The target was the regulatory protein RecX.

Target sequence: MEPGRPRRRATRRQKELRSSSDPGPGAYDVGLRLLAIRPHSTAELRRKLARRGLAADDVQAALARLRERGYLDDAAYARALVRRRAESRGARAIGAELFAKGIGREVAGVALAGLDREAELEAAERLVRRFGRGLAGNELLQSVGPKLLRRGFAPHLVREACRRATASQP

Starting minibinder: MTEKEFAKIAWKVVEKFGPAADDFINKYPDPKIYKKLSKEDVKKILVEFFKKQGLSQEEAEKLAKEIMSS

Computed backbone of the complex, before any changes:
């Protein structure tokens, strides 16, 4: 039960006190507004809330509450990122992006374990066909290898994608 | 050093060392690190990897120069 503080509303003086002594919207409400615009990782949202001068304890409490209510979920964020990148990136590059977003090793590992290995191979194969048009054998590998490595595909996937692209164009 | 330049170097390492290079690829080339690495930094990284593969310091430096010059 809250003590009987005088909270008399709707005055000019009350607004002035809000702007000088009242911190304005709490960390939870600010976090909700940011999440309504787009998904955030915990680390990303923590940085944004801290930049607004909100106290560290208030930020931690807000993040915990947002997590409890289901509005902030690093595991769901990580899974969505994996899905969005899987068409054009391999697991290593997706993992690097997850770490750049502040997703911890354990959460990132679980999300990456859900990456469909056949879908990753299909993405690699599409890139091989795009980048290696008219090439075959070792010449194909030399041309597309660097390009697929840069996109985070493991060397064994590059080789398998090249074999599949070649086999489908006998 | 650009991501494209590093990727070409990395693929040459994969070609030369096969599966042994998977550890190199998995451990080192973080895409966001590429932009911060000088050519000298990359040479040092290659030399350390080649020494782990059994090359002498002198052999590792020669191979790193060959890989980076192409």
């Amino acid at each position: 039960m809250e003590p009987g503080r005088p909270r008399r509303r709707a005055t000019r003086r009350q607004k002035e006190l809000r702007s000088s002594s009242d911190p304005g919207p709490g960390a939870y409400d600010v976090g909700l507004r940011l999440l309504a615009i787009r998904p955030h990782s915990t680390a990303e949202l923590r940085r944004k809330l801290a930049r607004r001068g909100l106290a560290a304890d208030d930020v931690q409490a807000a993040l915990a509450r947002l997590r409890e209510r289901g509005y902030l979920d690093d595991a769901a964020y990580a899974r969505a990122l994996v899905r969005r990148r899987a068409e054009s990136r391999g697991a290593r590059a997706i993992g690097a992006e997850l770490f750049a977003k502040g997703i911890g090793r354990e959460v990132a590992g679980v999300a990456l374990a859900g990456l469909d290995r056949e879908a990753e191979l299909e993405a690699a194969e599409r890139l091989v066909r795009r980048f290696g048009r008219g090439l075959a054998g070792n010449e194909l590998l030399q041309s597309v290898g660097p390009k697929l490595l840069r996109r985070g595909f493991a060397p064994h996937l590059v080789r398998e994608a090249c074999r599949r692209a070649t086999a489908s164009q006998p | 050093m650009t991501e494209k330049e590093f990727a070409k170097i990395a693929w040459k390492v994969v070609e030369k060392f096969g599966p042994a290079a998977d550890d190199f690829i998995n451990k080192y080339p973080d895409p966001k690190i590429y932009k911060k690495l000088s050519k000298e930094d990359v040479k040092k990284i290659l030399v350390e990897f080649f020494k782990k593969q059994g090359l002498s310091q002198e052999e590792a430096e020669k191979l790193a120069k060959e890989i980076m010059s192409s």

All structures and binding outcomes described here were computed, and none was measured.

The first candidate, A7I+A10W in the binder's first helix, was predicted to bind much more weakly than the starting design. A7 had rested against target P146, and A10 had grazed target L149. The edited binder could not be placed reliably. Crowding was a plausible cause, but neither edit could be singled out.

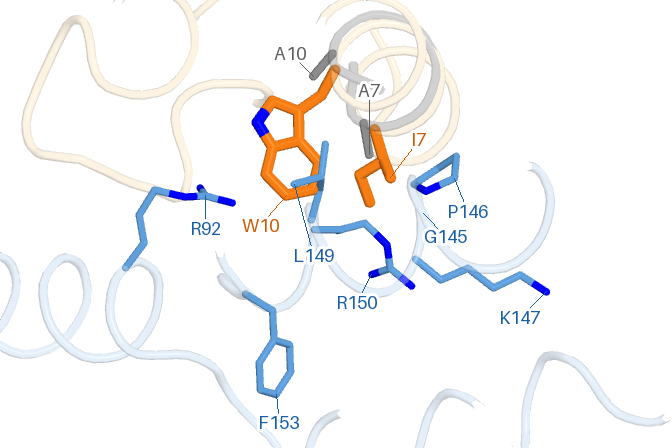
A7I+A10W laid onto the earlier pose near target P146 and L149, with old side chains gray, new ones orange and target residues blue. Here and below, any dashes link polar atoms that lie close in one sampled model; a bond that most other predictions lack is treated as absent in the text.

D22W, in the second helix, also gave much weaker predicted binding. The aspartate had only brushed target P155, so its contacts did little to explain why a bulky, uncharged ring left the binder's position uncertain.

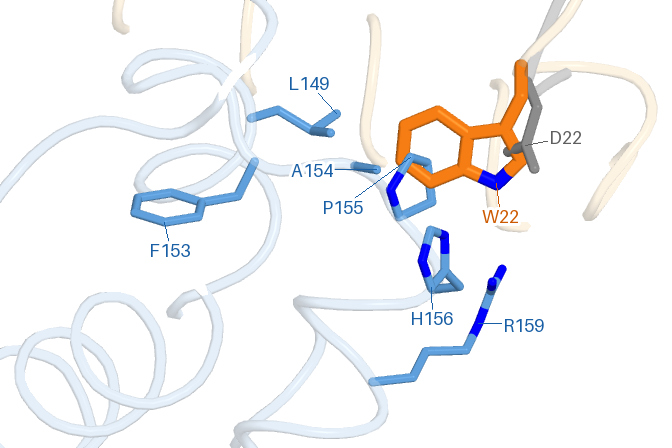
D22W laid onto the earlier pose, near target P155, H156 and R159.

With N26D+P29D, the binder was predicted to bind more weakly. Both second-helix residues had lain just within reach of target R92. Acids beside an arginine can form salt bridges, but no dependable pose emerged to suggest that these did.

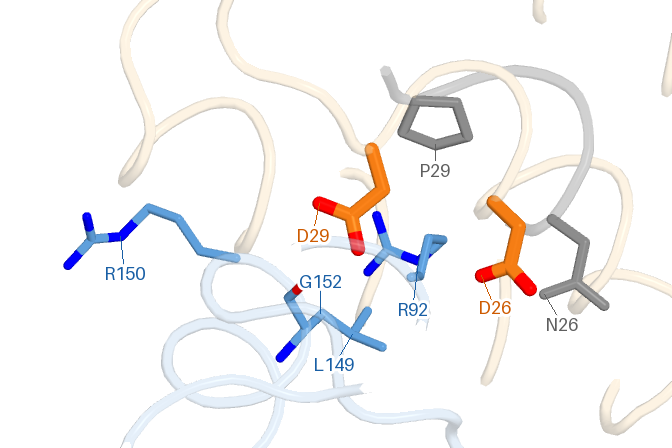
N26D+P29D overlaid on the earlier pose, beside target R92 and L149.

G18R, in the loop between the first two helices, weakened predicted binding. Glycine had made glancing contact with target R159, and the variant had no clear placement. Repulsion between the arginines, or the loss of glycine's backbone freedom, may have been responsible.

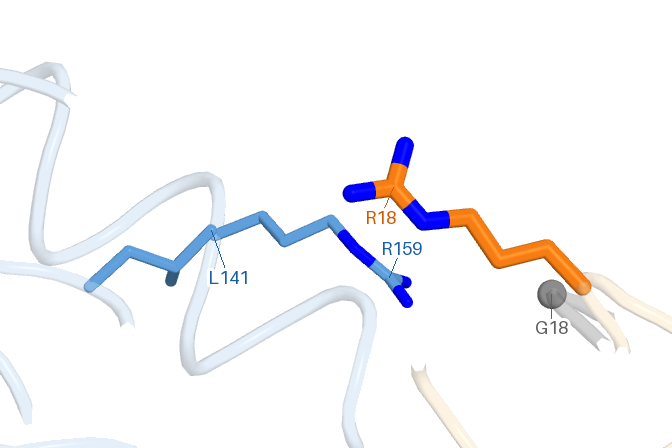
G18R with target L141 and R159.

P31I, in the third helix, left predicted binding about the same. Proline had skimmed target A96, whereas isoleucine lay against target R150. Binder D22 gained a salt bridge to target R159, while binder E3 lost its packing against R150. These changes may have offset one another, and the edit was not kept.

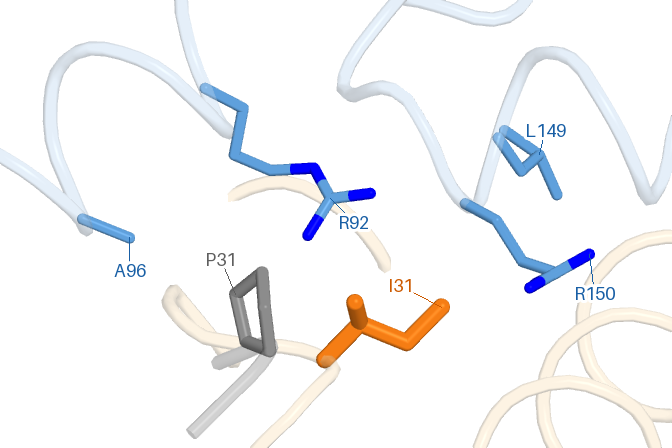
P31I with target R92, A96, L149 and R150.

The candidate K4Y+K32L was predicted to bind about as tightly as the working design, still the starting sequence. In the first helix, position 4 exchanged target R150 for P146. In the third, position 32 lost a faint contact with target A100. Binder I25 moved from target R92 to P155, and binder D22 paired with target R159, but the rearrangement brought no net benefit and was dropped.

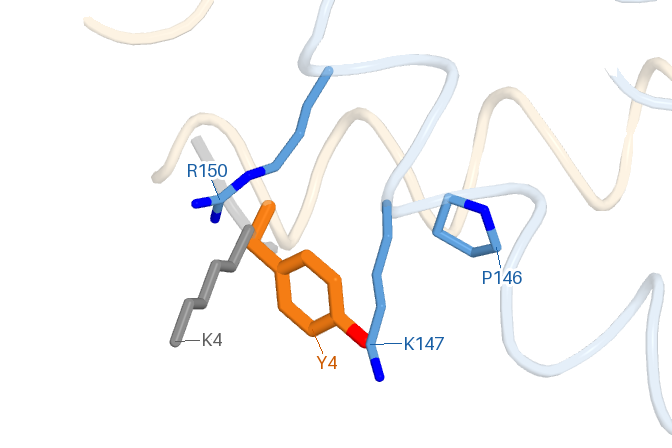
K4Y with target P146, K147 and R150.

V14E, in the first helix, was predicted to bind much more weakly. Valine had sat against target P155, and with glutamate no trustworthy pose was found. A charge beside that nonpolar ring was probably costly.

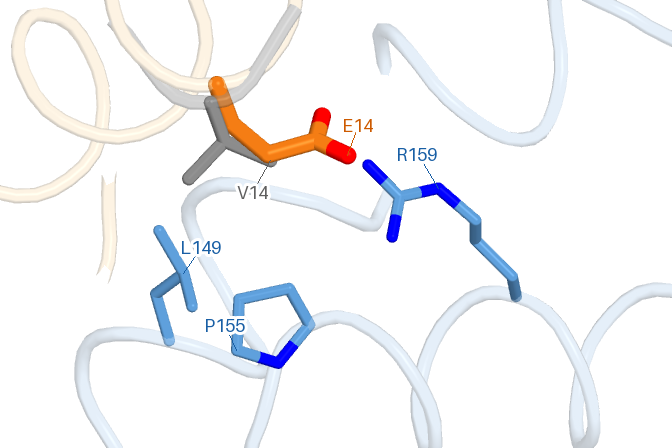
V14E placed on the earlier pose, near target L149, P155 and R159.

V14S+P29I was predicted to bind more tightly and became the working design. Where valine had touched target P155, serine lay against target R159 and hydrogen-bonded to it, with the backbone also taking part. Position 29 traded its marginal contact with target R92 for packing against target L149, a natural partner for isoleucine. The pose shifted as well. Binder E3 moved its packing from target R150 to P146, which binder A7 and K8 no longer packed against, while binder W11 reached target R159 and binder P19 reached target H156. This candidate alone could not show which edit supplied the gain.

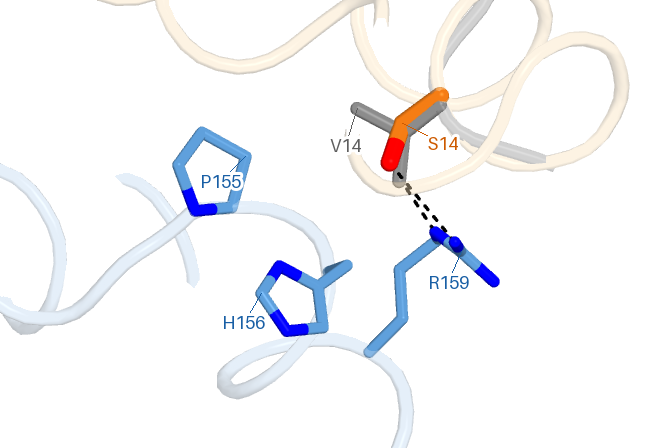
V14S near target P155, H156 and R159, with the old binder laid onto the new pose.

Against this new working design, N26Y was predicted to bind more weakly. Asparagine had contacted target R92 and P155. Tyrosine kept R92, added target G152 and F153, and hydrogen-bonded to the target backbone from G152 to A154, while binder D23 gained a salt bridge to R92. However, target H156 lost its packing with binder P19 and its hydrogen bonds with binder D22. Those losses may have outweighed the local gains.

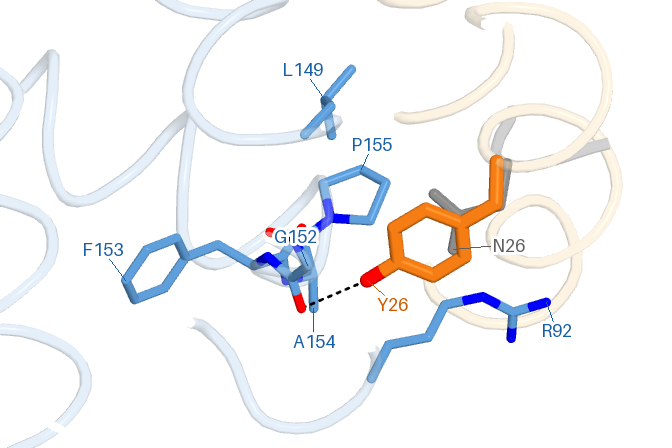
N26Y with target R92, G152, F153 and A154.

S14I also weakened predicted binding. Isoleucine settled against target L149 and P155 but gave up serine's hydrogen bonds to target R159. In the shifted pose, binder A7 met target P146 and R150, and binder W11 left P155. Since I29 was still present, the result suggested that serine mattered in its own right.

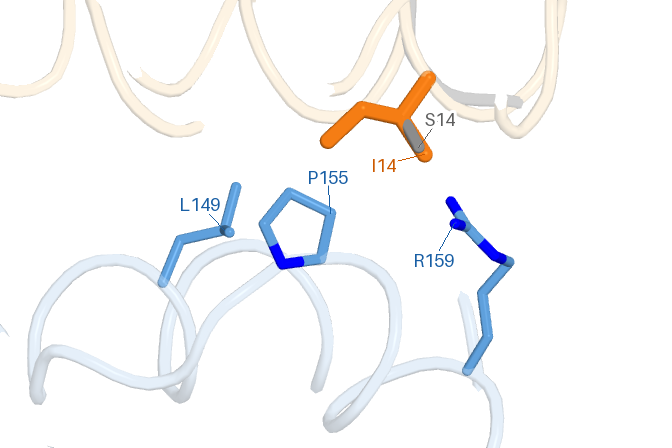
S14I near target L149, P155 and R159, with the old binder overlaid on the new pose.

E3F, early in the first helix, made little difference to predicted binding and was set aside. Glutamate had touched target P146 and formed a salt bridge with target R150, whereas phenylalanine leaned on target L149 and R150. Binder W11 gained hydrogen bonds to target Q142 and G145, but both it and binder S14 lost contacts with target R159. The new interactions apparently just compensated for the old.

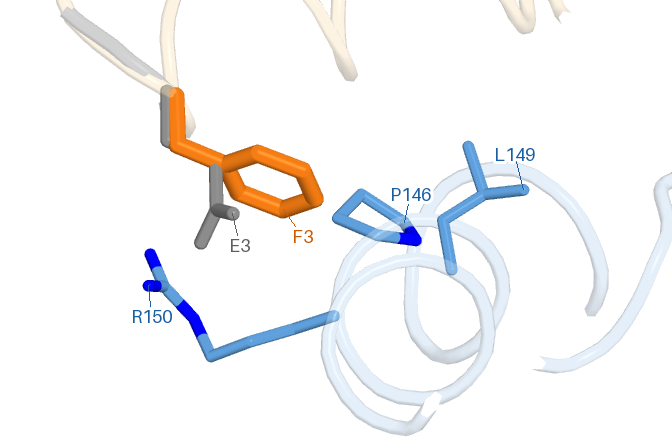
E3F near target P146, L149 and R150, with the old binder laid onto the new pose.

Predicted binding was much weaker with S14D+E15W, and the binder's placement became unreliable. Serine had hydrogen-bonded to target R159, which its first-helix neighbour E15 had only grazed. The result echoed V14E in suggesting that position 14 tolerated acids poorly, even near an arginine, although the tryptophan could also have been responsible.

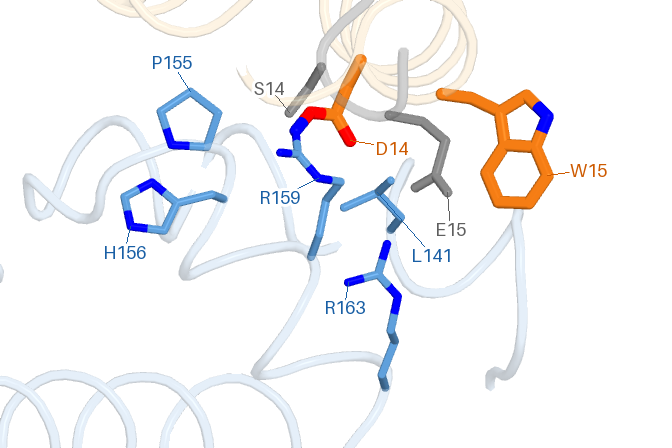
S14D+E15W with target P155, H156, R159 and R163.

D22I was predicted to bind much more weakly. In the working design, D22 lay against target P155 and H156 and hydrogen-bonded to the histidine's side chain and backbone. Isoleucine's side chain cannot make such bonds, which may explain why no convincing pose remained.

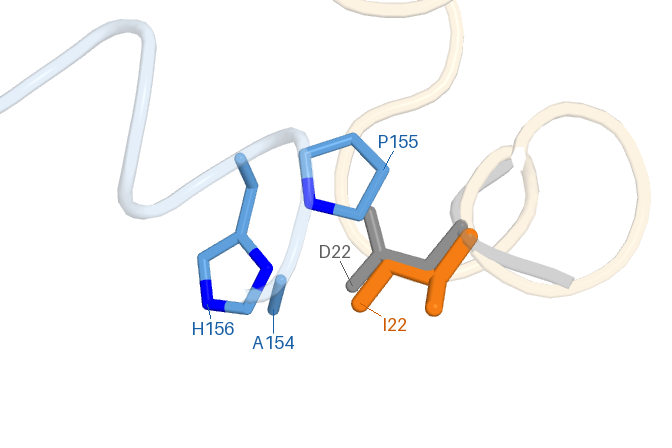
D22I laid onto the earlier pose, beside target A154, P155 and H156.

K8R, in the first helix, left predicted binding essentially unchanged and was not adopted. Lysine and arginine made the same backbone hydrogen bond with target Q142, as might be expected of two long, positively charged residues.

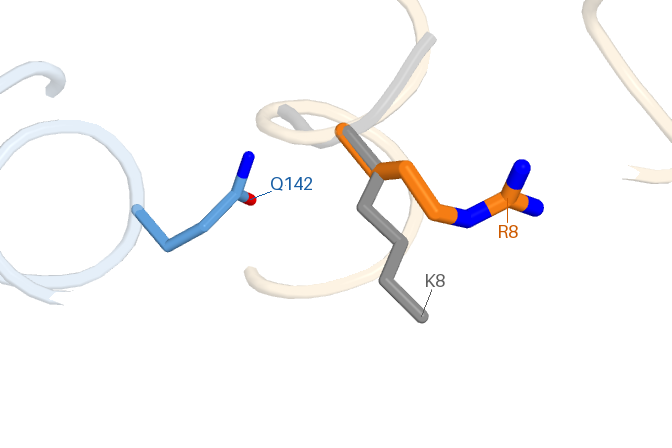
K8R with target Q142.

D22L gave much weaker predicted binding, with no reliable pose. Like isoleucine, leucine removed the carboxylate at a site that had hydrogen-bonded to target H156. Similar results from differently shaped side chains pointed to lost polarity or charge as the likelier cause.

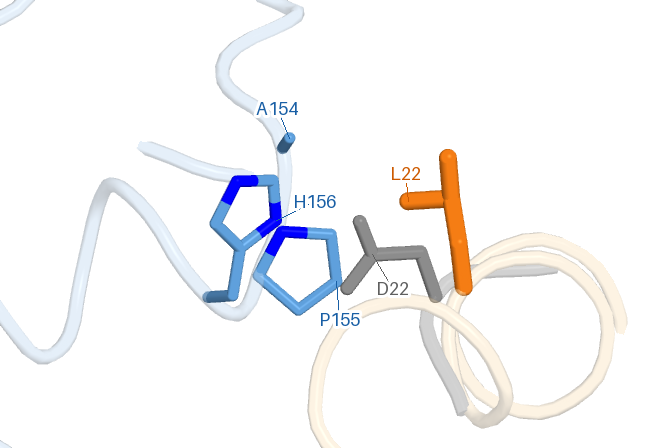
D22L overlaid on the earlier pose, beside target A154, P155 and H156.

A7L was predicted to bind much more tightly and joined V14S and P29I in the working design. Alanine had scarcely reached target Q142 and P146, whereas leucine packed against target P146 and R150. Its longer side chain probably filled space between the proline ring and the arginine's hydrocarbon stem. The pose shifted, bringing binder E3 against R150, binder W11 from target P155 to P146, and binder D22 into a salt bridge with target R159, although binder S14 lost its backbone hydrogen bond there. The earlier A7I+A10W had therefore been a poor guide to this position, perhaps because of its tryptophan, isoleucine's different branching or the different surrounding sequence.

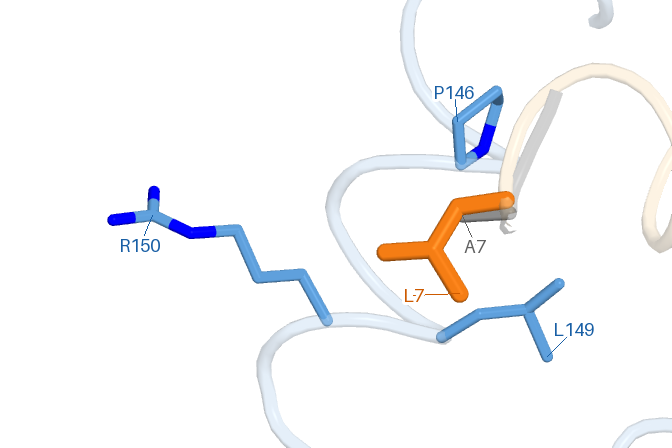
A7L near target P146, L149 and R150, with the old binder laid onto the new pose.

D22L+N26I was predicted to bind much more weakly than the updated working design, and its pose was uncertain. D22 had supplied the salt bridge to target R159, while N26 had only skimmed target P155. Given the earlier result for D22L alone, losing the aspartate was the likelier cause.

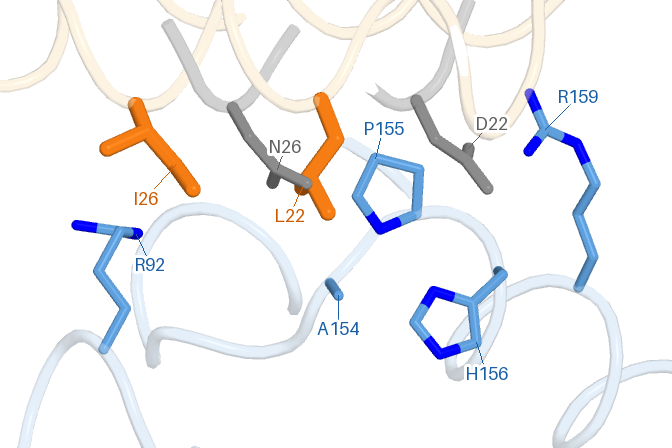
D22L+N26I with target R92, P155, H156 and R159.

With S14A, predicted binding was much weaker. Removing the hydroxyl removed serine's hydrogen bond to target R159, leaving alanine in only slight contact with target P155 and R159. Binder G18 gained a backbone hydrogen bond to R159, evidently without making up the loss. This small edit gave the clearest evidence that the hydroxyl itself mattered.

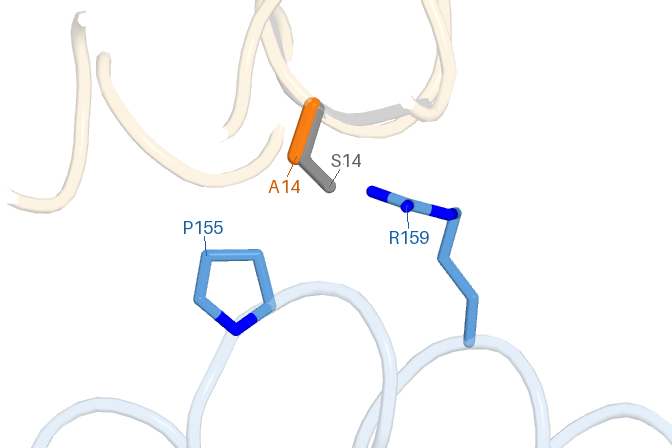
S14A with target P155 and R159.

L7A+D22P was predicted to bind much more weakly and could not be positioned with confidence. It removed both the leucine against target P146 and R150 and the aspartate paired with target R159. Proline may also have disturbed the second helix, but these effects could not be separated.

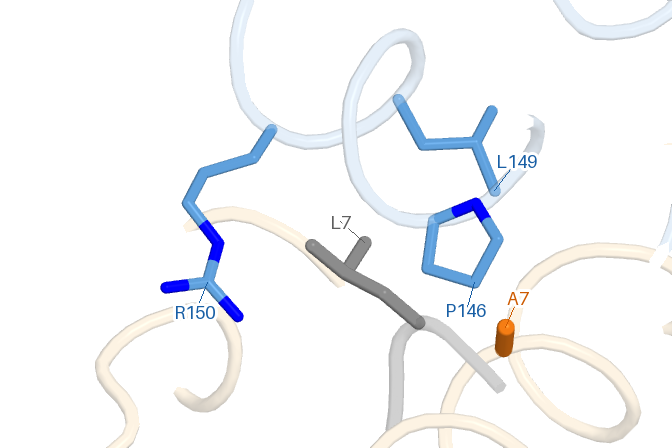
L7A with target P146, L149 and R150.

The best design overall carried A7L+V14S+P29I. It was predicted to bind much more tightly than the start, with a confidently modelled interface.

Final sequence: MTEKEFLKIAWKVSEKFGPAADDFINKYIDPKIYKKLSKEDVKKILVEFFKKQGLSQEEAEKLAKEIMSS

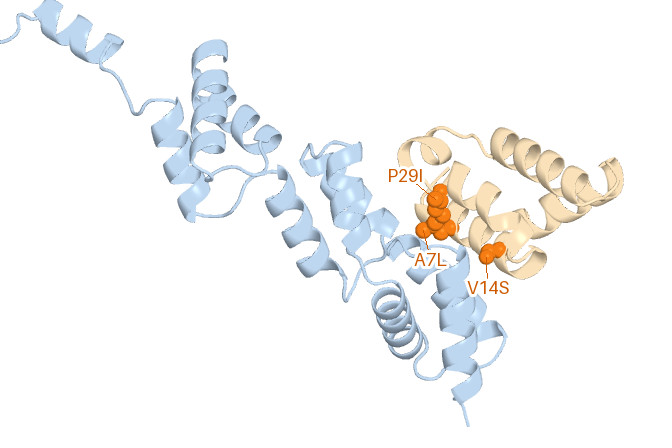
The whole final complex, with the target pale blue, the binder pale orange and side chains that differ from the start as orange spheres.

For RecX, the predictions favored a binder with hydrophobic anchors on its first helix. Leucine at position 7 covered target P146 and R150. Binder W11, never edited, spread across target L141, G145, P146, L149, V158 and R159 and hydrogen-bonded to the L141 backbone. Binder E3 formed a salt bridge with R150, though phenylalanine had served about equally well in an earlier design. On the second helix, binder I25 and I29 ended up against target P155 and R92, respectively, but their individual contributions were not isolated.

The predictions also favored two polar partners for target R159: a small, neutral hydrogen-bonding serine at binder position 14 and an aspartate at 22. They disfavored acids at 14, exchanging that serine for alanine or isoleucine, every hydrophobic replacement tried at 22, arginine at 18 and tyrosine at 26, as well as the pairs A7I+A10W and N26D+P29D.